The target was a nuclear transport factor 2 family protein from Pseudomonadota.

Target sequence: MDLVEQAKGYYRAYERHDRGFMEENLRPDFTFTSPFDDHIDRDAWWKRCWPKEPLHQKFDFVTVMQDGARVFVAYECTMHIPNATHPDAHFRNAELLTFEDGKLKSVEVFFGDPPRGLTRHEFAVQSGAA

Starting binder sequence: SSSMEAIYALFAQGLRRQFAANGLSEEAFRRYVERNGPFIKRILRMFIDAGRIEAFLRFVLPSGLSEEEKEEVMRAVARYRRERS

This is the structural model for those sequences.
Amino acid sequence: MDLVEQAKGYYRAYERHDRGFMEENLRPDFTFTSPFDDHIDRDAWWKRCWPKEPLHQKFDFVTVMQDGARVFVAYECTMHIPNATHPDAHFRNAELLTFEDGKLKSVEVFFGDPPRGLTRHEFAVQSGAA
Amino acid sequence: SSSMEAIYALFAQGLRRQFAANGLSEEAFRRYVERNGPFIKRILRMFIDAGRIEAFLRFVLPSGLSEEEKEEVMRAVARYRRERS
Repeated sequence: MDLVEQAKGYYRAYERHDRGFMEENLRPDFTFTSPFDDHIDRDAWWKRCWPKEPLHQKFDFVTVMQDGARVFVAYECTMHIPNATHPDAHFRNAELLTFEDGKLKSVEVFFGDPPRGLTRHEFAVQSGAA
Repeated sequence: SSSMEAIYALFAQGLRRQFAANGLSEEAFRRYVERNGPFIKRILRMFIDAGRIEAFLRFVLPSGLSEEEKEEVMRAVARYRRERS
């Protein structure tokens, strides 16, 4: 399985709420970095970043480009958070995924423009990621 | 190279504005750039070498750079490519 397909699988796991995939495909020393989070570990990532039910996401890939052990992913995401003040969001992120020994070692995130009507800070608060 | 540094400086300027638009502090911007400078330059190099840098800029910094500033980046990219040839 090439790393492009593995990278897409990561986002499909978010869509499917597939915890088992993540448990098997993230390295024990996995780290996550974004404008909000500085190299948070796997346990912190589960708490802050993994979508809580009944949150739903759909990822539309714009670019998926491999460079060695790294895959750059640019996507548009549609997110629905029932009962939030702004329950529907559409946004863009670009992320760099680094693989080691066939498993995901790290994710590093660029934010695009915030969802309509919200800053990224406000969006993170309502989605439980802040 | 001095050309990559110029491209990076322009990109970082756009990123700073996008951080502000996202409700993030100046300190958050500076820390992010400090931690991730080499990684950002690697991504810029990837997209320049693939001939896809303009599409990348429009995707990741749609409101962070004006059209004039994007043109300035493209001129710096042309200089960078001449240096590598």

All structures and binding effects described here were computed, and none has been tested experimentally.

Following F11S, in the binder's first helix, the complex was predicted to be less stable. Neither phenylalanine nor serine held a steady contact here, but binder Phe56 and Phe59 lost packing on target Phe72 and Tyr75, respectively. The ring may have supported the interface indirectly, so Phe11 stayed.

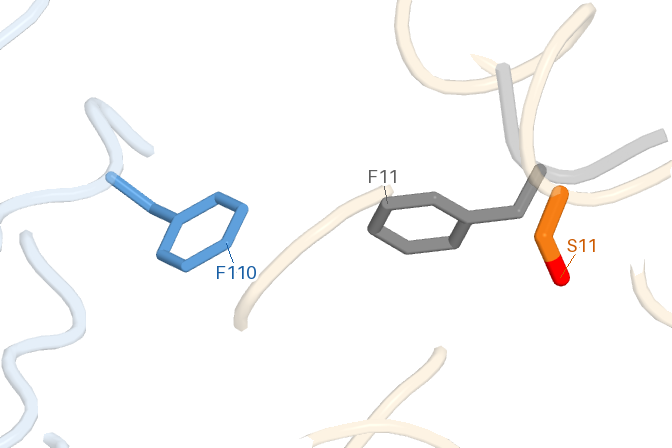
F11S near target Phe110, with the old side chain gray, the new one orange and target residues blue. Here and below, any dashes link polar atoms that lie close in one sampled model; the description keeps to bonds found in a majority of the models.

The F47M variant, in the second helix, was expected to bind better and became the baseline. Methionine kept the ring's packing on target Met65 and Phe72 but gave up Thr63. Meanwhile, binder Met46 reached target Leu96, and binder Asn22 and Phe59 gained hydrogen bonds to target Arg120 and Arg92, respectively. A flexible hydrophobic side chain perhaps let the binder settle more closely.

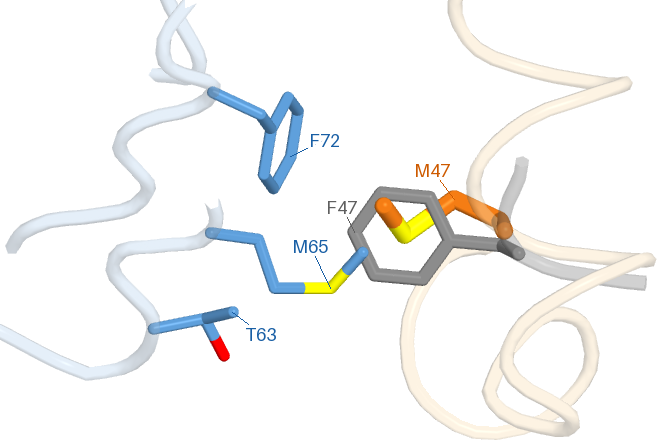
F47M with target Thr63, Met65 and Phe72.

The modeled effect of Y32R, M46Q and F59Q on affinity was strongly detrimental. Arg32 lost the tyrosine's packing on target Ser34 and Pro35, and Gln46 traded target Asp67 and Leu96 for Met65. Gln59, in the third helix, let go of target Ala74 and Tyr75. The pose shifted, and new salt bridges elsewhere apparently could not repay the lost packing.

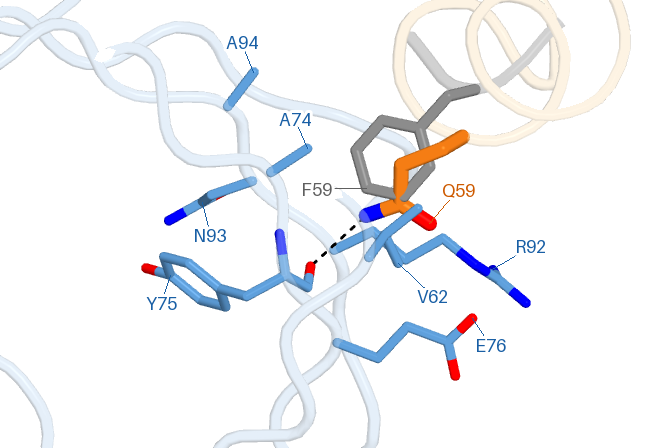
F59Q with target Val62, Ala74, Tyr75 and Arg92.

Together, R35N, R52D and L61D sharply decreased the binder's predicted affinity. Binder Arg35 had formed a salt bridge with target Asp38, while Arg52 only grazed the target and Leu61 had no steady contact. The variant could not be placed reliably, so its contacts explained nothing, though the extra negative charge may have suited this acidic target poorly.

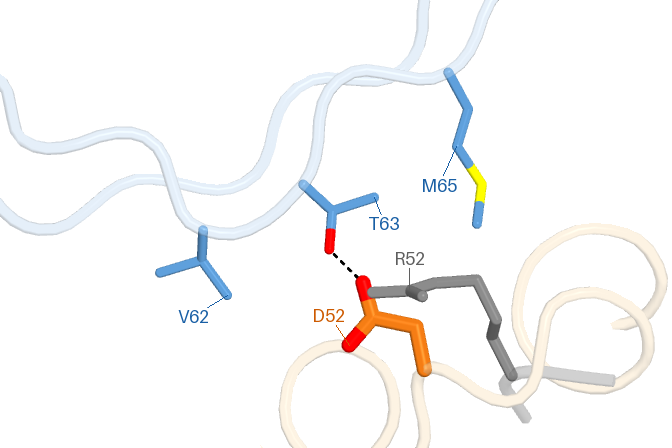
R52D with target Val62, Thr63 and Met65.

The prediction for N22D fell far below the baseline. Binder Asn22, in the first helix, had packed on target Pro114 and hydrogen-bonded to Arg120, including backbone to backbone. Aspartate kept only some packing on that arginine. Despite the inviting opposite charge, the site seemed to prefer a neutral amide, possibly because target Asp113 lay nearby.

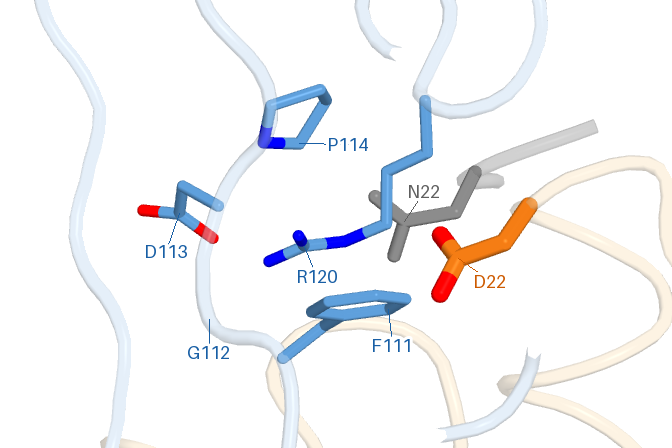
N22D with target Asp113, Pro114 and Arg120.

Following R35Q, F39L and I43Y, all in the second helix, the modeled complex was much less stable. Gln35 lost the salt bridge to target Asp38, and Leu39 kept target Leu96 but lacked the ring's reach to Glu108 and Phe110. Tyr43 added target Leu96 to the existing Phe72 contact, which evidently did not compensate.

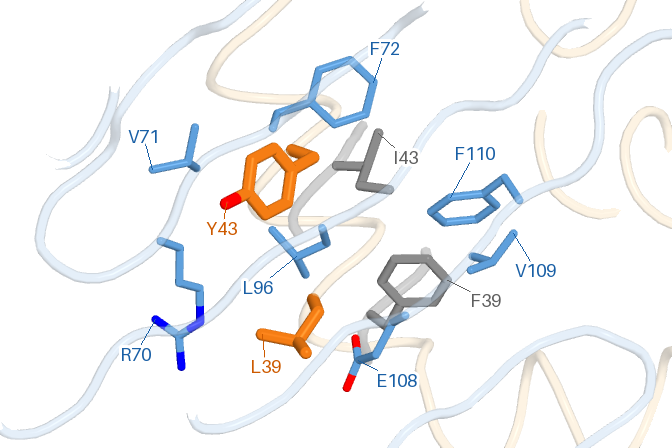
I43Y and F39L with target Phe72, Leu96, Glu108 and Phe110.

The variant carrying F19Y, F39Y and L61W was expected to bind far worse. Tyr19 stayed on target Pro35, but Tyr39 lost the packing on target Leu96 and Phe110. Trp61 reached that same phenylalanine while binder Phe11 and Leu15 came off it. Either a misplaced hydroxyl or crowding by the indole could have been responsible.

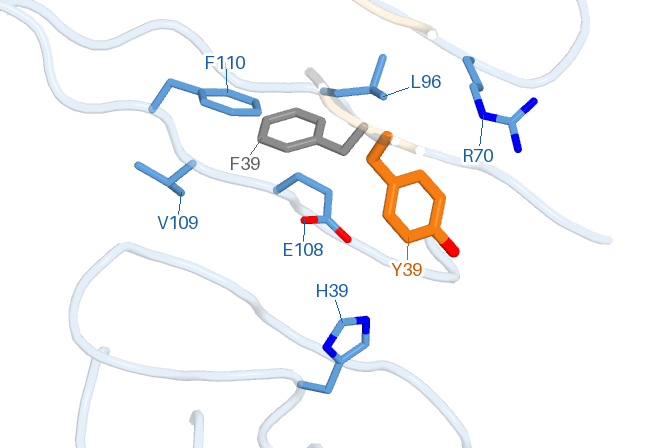
F39Y with target Arg70, Leu96, Glu108 and Phe110.

For Q18T, in the first helix, the computed effect on affinity was detrimental. In this baseline the glutamine only brushed target Phe111, Gly112 and Asp113, and threonine brushed just the first two. Such faint contacts explained little, although threonine is shorter and less comfortable in a helix.

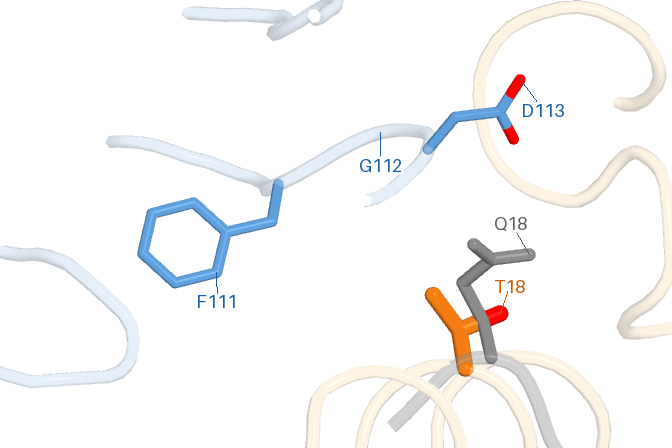
Q18T with target Phe111, Gly112 and Asp113.

In the loop after the binder's third helix, S63H increased the predicted affinity and was carried forward. Serine had made no steady contact, whereas histidine just reached target Asp113. An imidazole can pair well with a carboxylate, but so light a touch was a tentative explanation at best.

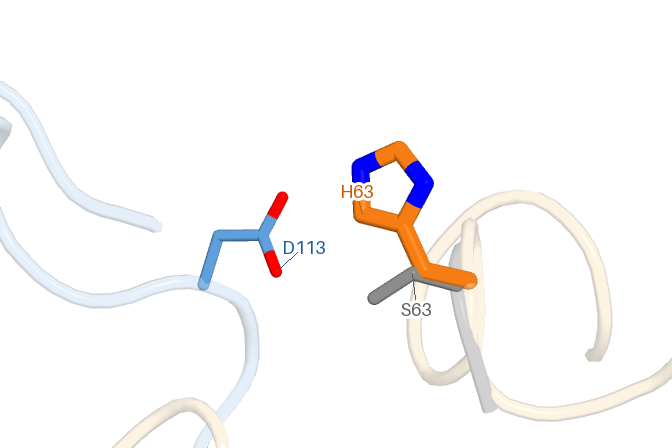
S63H with target Asp113.

Modeling placed L24M with F59Y far below the baseline. Met24, in the binder's first loop, kept target Phe36 and Phe111 and added His121. Tyr59 traded packing on target Tyr75 and Asn93 for hydrogen bonds to their backbones. The contacts did not clearly explain the loss, though burying a hydroxyl may have cost more than those bonds returned.

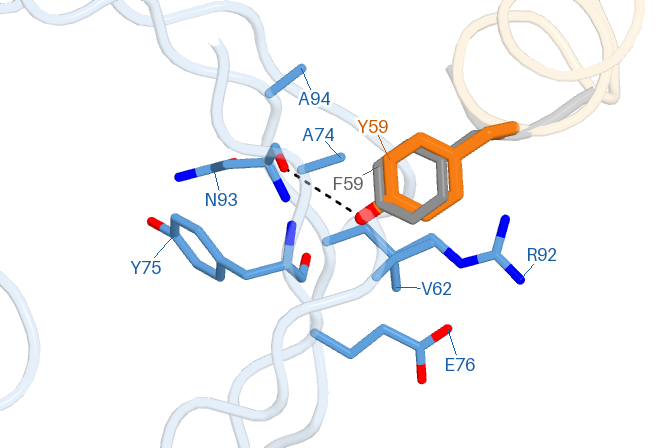
F59Y with target Val62, Ala74, Tyr75, Arg92 and Asn93.

Following R42S, in the second helix, the complex was predicted to be much less stable. Binder Arg42 had packed against target Arg70 despite their like charges, and serine formed a hydrogen bond there instead. However, binder Met46 lost target Leu96, and binder Gln18 lost a hydrogen bond to target Asp113. The long side chain's packing probably mattered more than the repulsion.

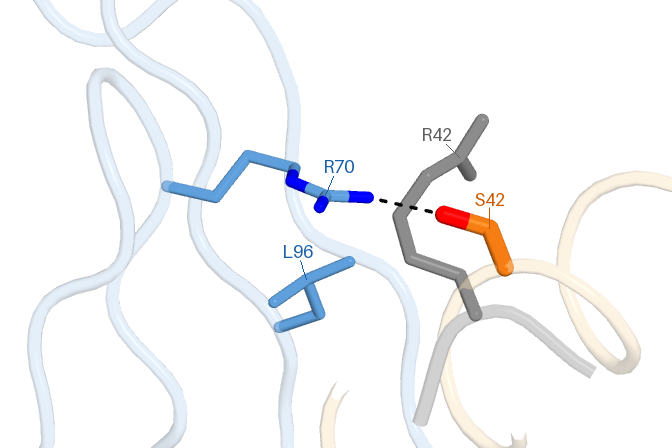
R42S with target Arg70 and Leu96.

The F19W, R52M and F59T variant was expected to bind far worse. Trp19 remained on target Pro35 and Met52 settled against target Met65. Thr59 kept only target Ala74, losing Val62, Tyr75, Arg92 and Asn93. Emptying that site seemed the likeliest cause, although the swap was not tried alone.

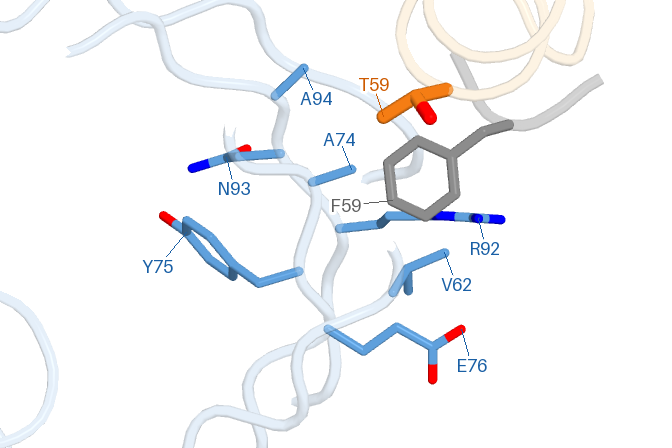
F59T with target Val62, Ala74, Tyr75, Arg92 and Asn93.

The combined effect of Q18T, R58G and H63F on predicted affinity was strongly detrimental. Thr18 lost the hydrogen bond that glutamine now made to target Asp113, and Phe63 packed on target Pro114 instead of brushing Asp113. Gly58 removed only a glancing contact with target Arg92, but glycine may also have loosened the third helix.

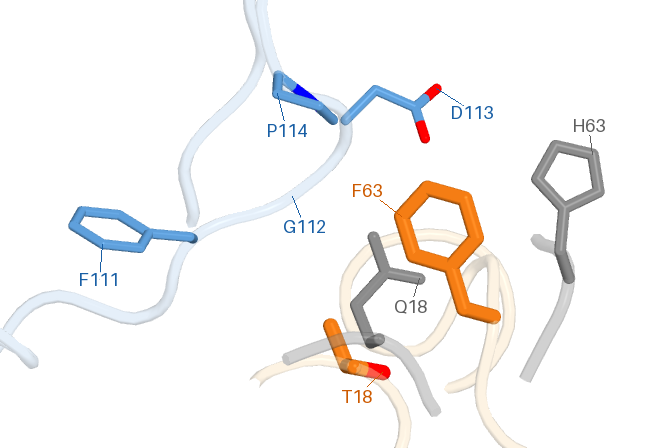
Q18T and H63F with target Gly112, Asp113 and Pro114.

The paired swaps F19A and I43L greatly decreased the modeled affinity. Leu43 kept target Phe72 and added Leu96, but Ala19 no longer reached target Pro35. Binder Leu24 and Tyr32 also came off target Phe111 and Phe110, respectively. Removing the ring at position 19 plausibly undermined this whole hydrophobic cluster.

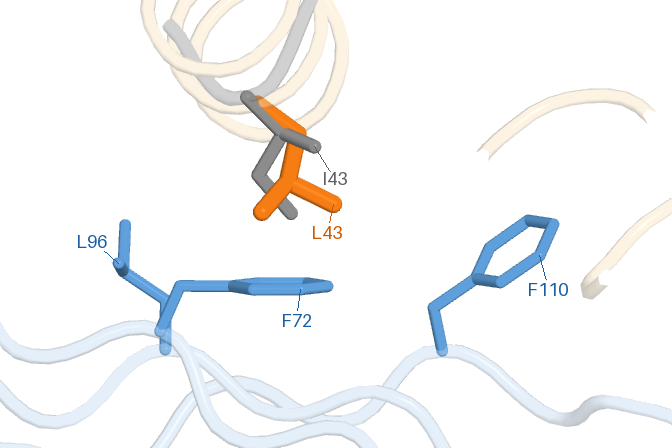
I43L with target Phe72, Leu96 and Phe110.

Y32F with V60L was predicted to bind more tightly than the baseline and replaced it. Phe32 gave up the hydrogen bond to the backbone of target Val109 but retained Ser34, Pro35 and Phe110, suggesting that the ring was what counted. Leu60, in the third helix, packed on target Phe110, which valine had only grazed. Neither swap could be credited separately.

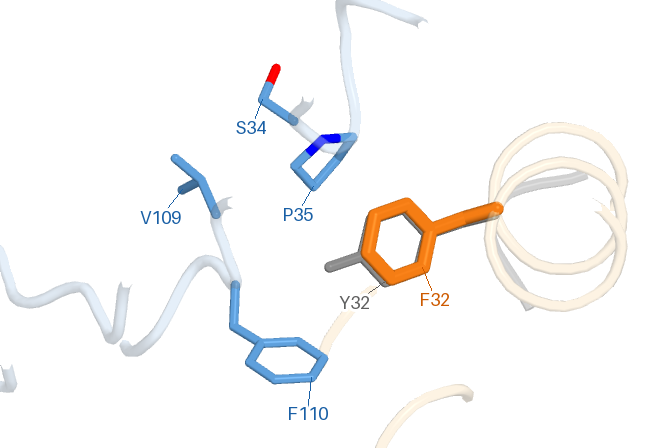
Y32F with target Ser34, Pro35, Val109 and Phe110.

Following L61Y, the computed complex was far less stable. Neither side chain at this binder loop position made a steady target contact, yet binder Phe56 lost target Phe110 and binder Phe59 lost target Asn93. Leucine may have helped position the end of the third helix.

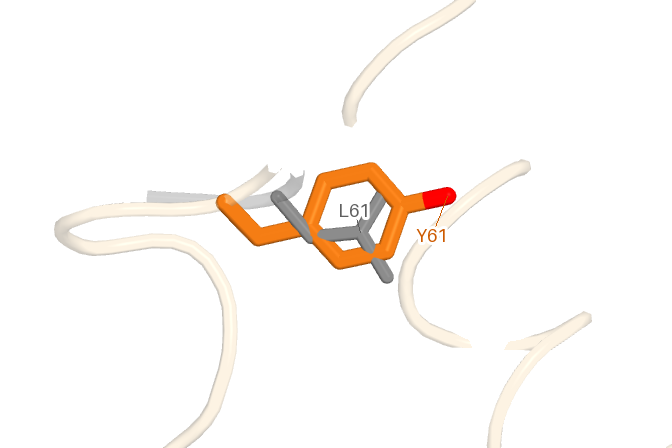
L61Y, with no target residue close enough to be drawn.

The A28E, I43V and G64S variant was expected to bind better and became the baseline. Glu28, in the second helix, made a hydrogen bond to target His121, where alanine had offered nothing. The smaller Val43 preserved isoleucine's packing on target Phe72, Leu96 and Phe110, while position 64 still had no steady contact. The new bond was a plausible contributor, though its effect was not isolated.

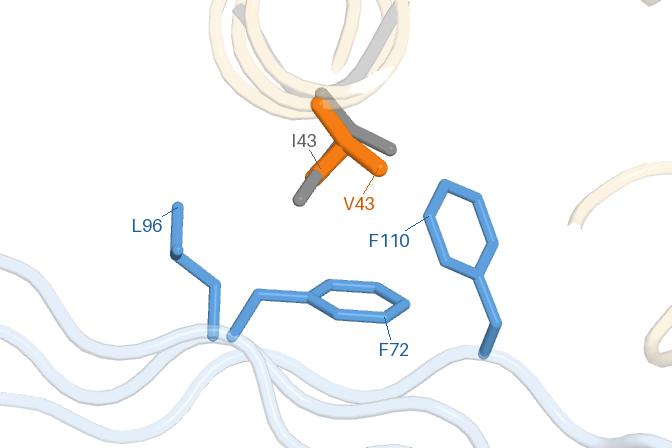
I43V with target Phe72, Leu96 and Phe110.

No real effect on affinity was predicted for F39W with P62K, and the baseline stood. Trp39 covered the same target residues as phenylalanine, namely Leu96, Glu108, Val109 and Phe110. Lys62, like proline, only skimmed target Asp113. The larger ring apparently fitted without gaining anything.

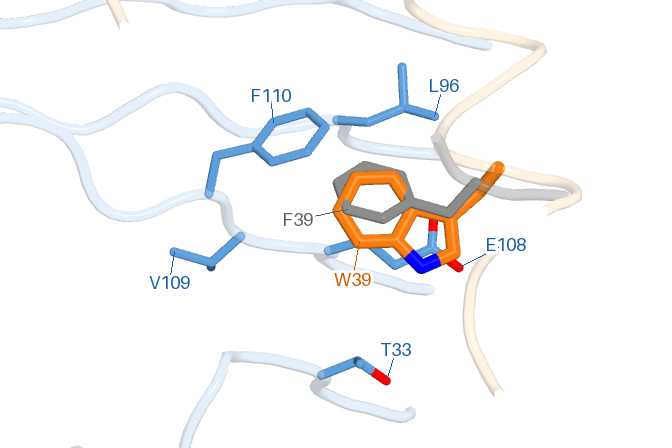
F39W with target Leu96, Glu108, Val109 and Phe110.

The best design carried A28E, Y32F, I43V, F47M, V60L, S63H and G64S. It had a confidently modeled interface and was predicted to bind far better than the starting binder.

Final binder sequence: SSSMEAIYALFAQGLRRQFAANGLSEEEFRRFVERNGPFIKRVLRMMIDAGRIEAFLRFLLPHSLSEEEKEEVMRAVARYRRERS

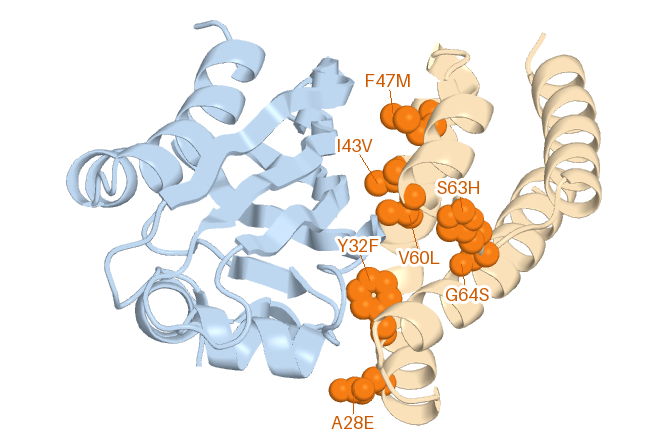
The final complex, with the target pale blue, the binder pale orange and the changed side chains as orange spheres.

Overall, the predictions favored broad hydrophobic coverage of the target's sheet. Binder Phe11, Leu15, Phe32, Phe39, Ile40, Val43, Phe56 and Leu60 gathered around target Phe110, while binder Met46 and Met47 extended the cover toward target Met65. The best designs kept hydroxyl-free rings at binder positions 19, against target Pro35, and 59, by target Ala74 and Tyr75, although replacements there always came with other swaps. Position 39 accepted phenylalanine or tryptophan, and position 47 did better with flexible methionine.

Around that core, the models favored long polar side chains and neutral amides on the binder: Gln18 for target Asp113, Asn22 for target Arg120, Arg35 for target Asp38, Arg42 against target Arg70, and perhaps Glu28 for target His121, with histidine at position 63. They disfavored aspartate at 22, short side chains at 18 and 42, and small or polar replacements for the core rings. They also argued against treating a binder residue as expendable because it lacked steady target contacts, as the swaps at Phe11 and Leu61 showed.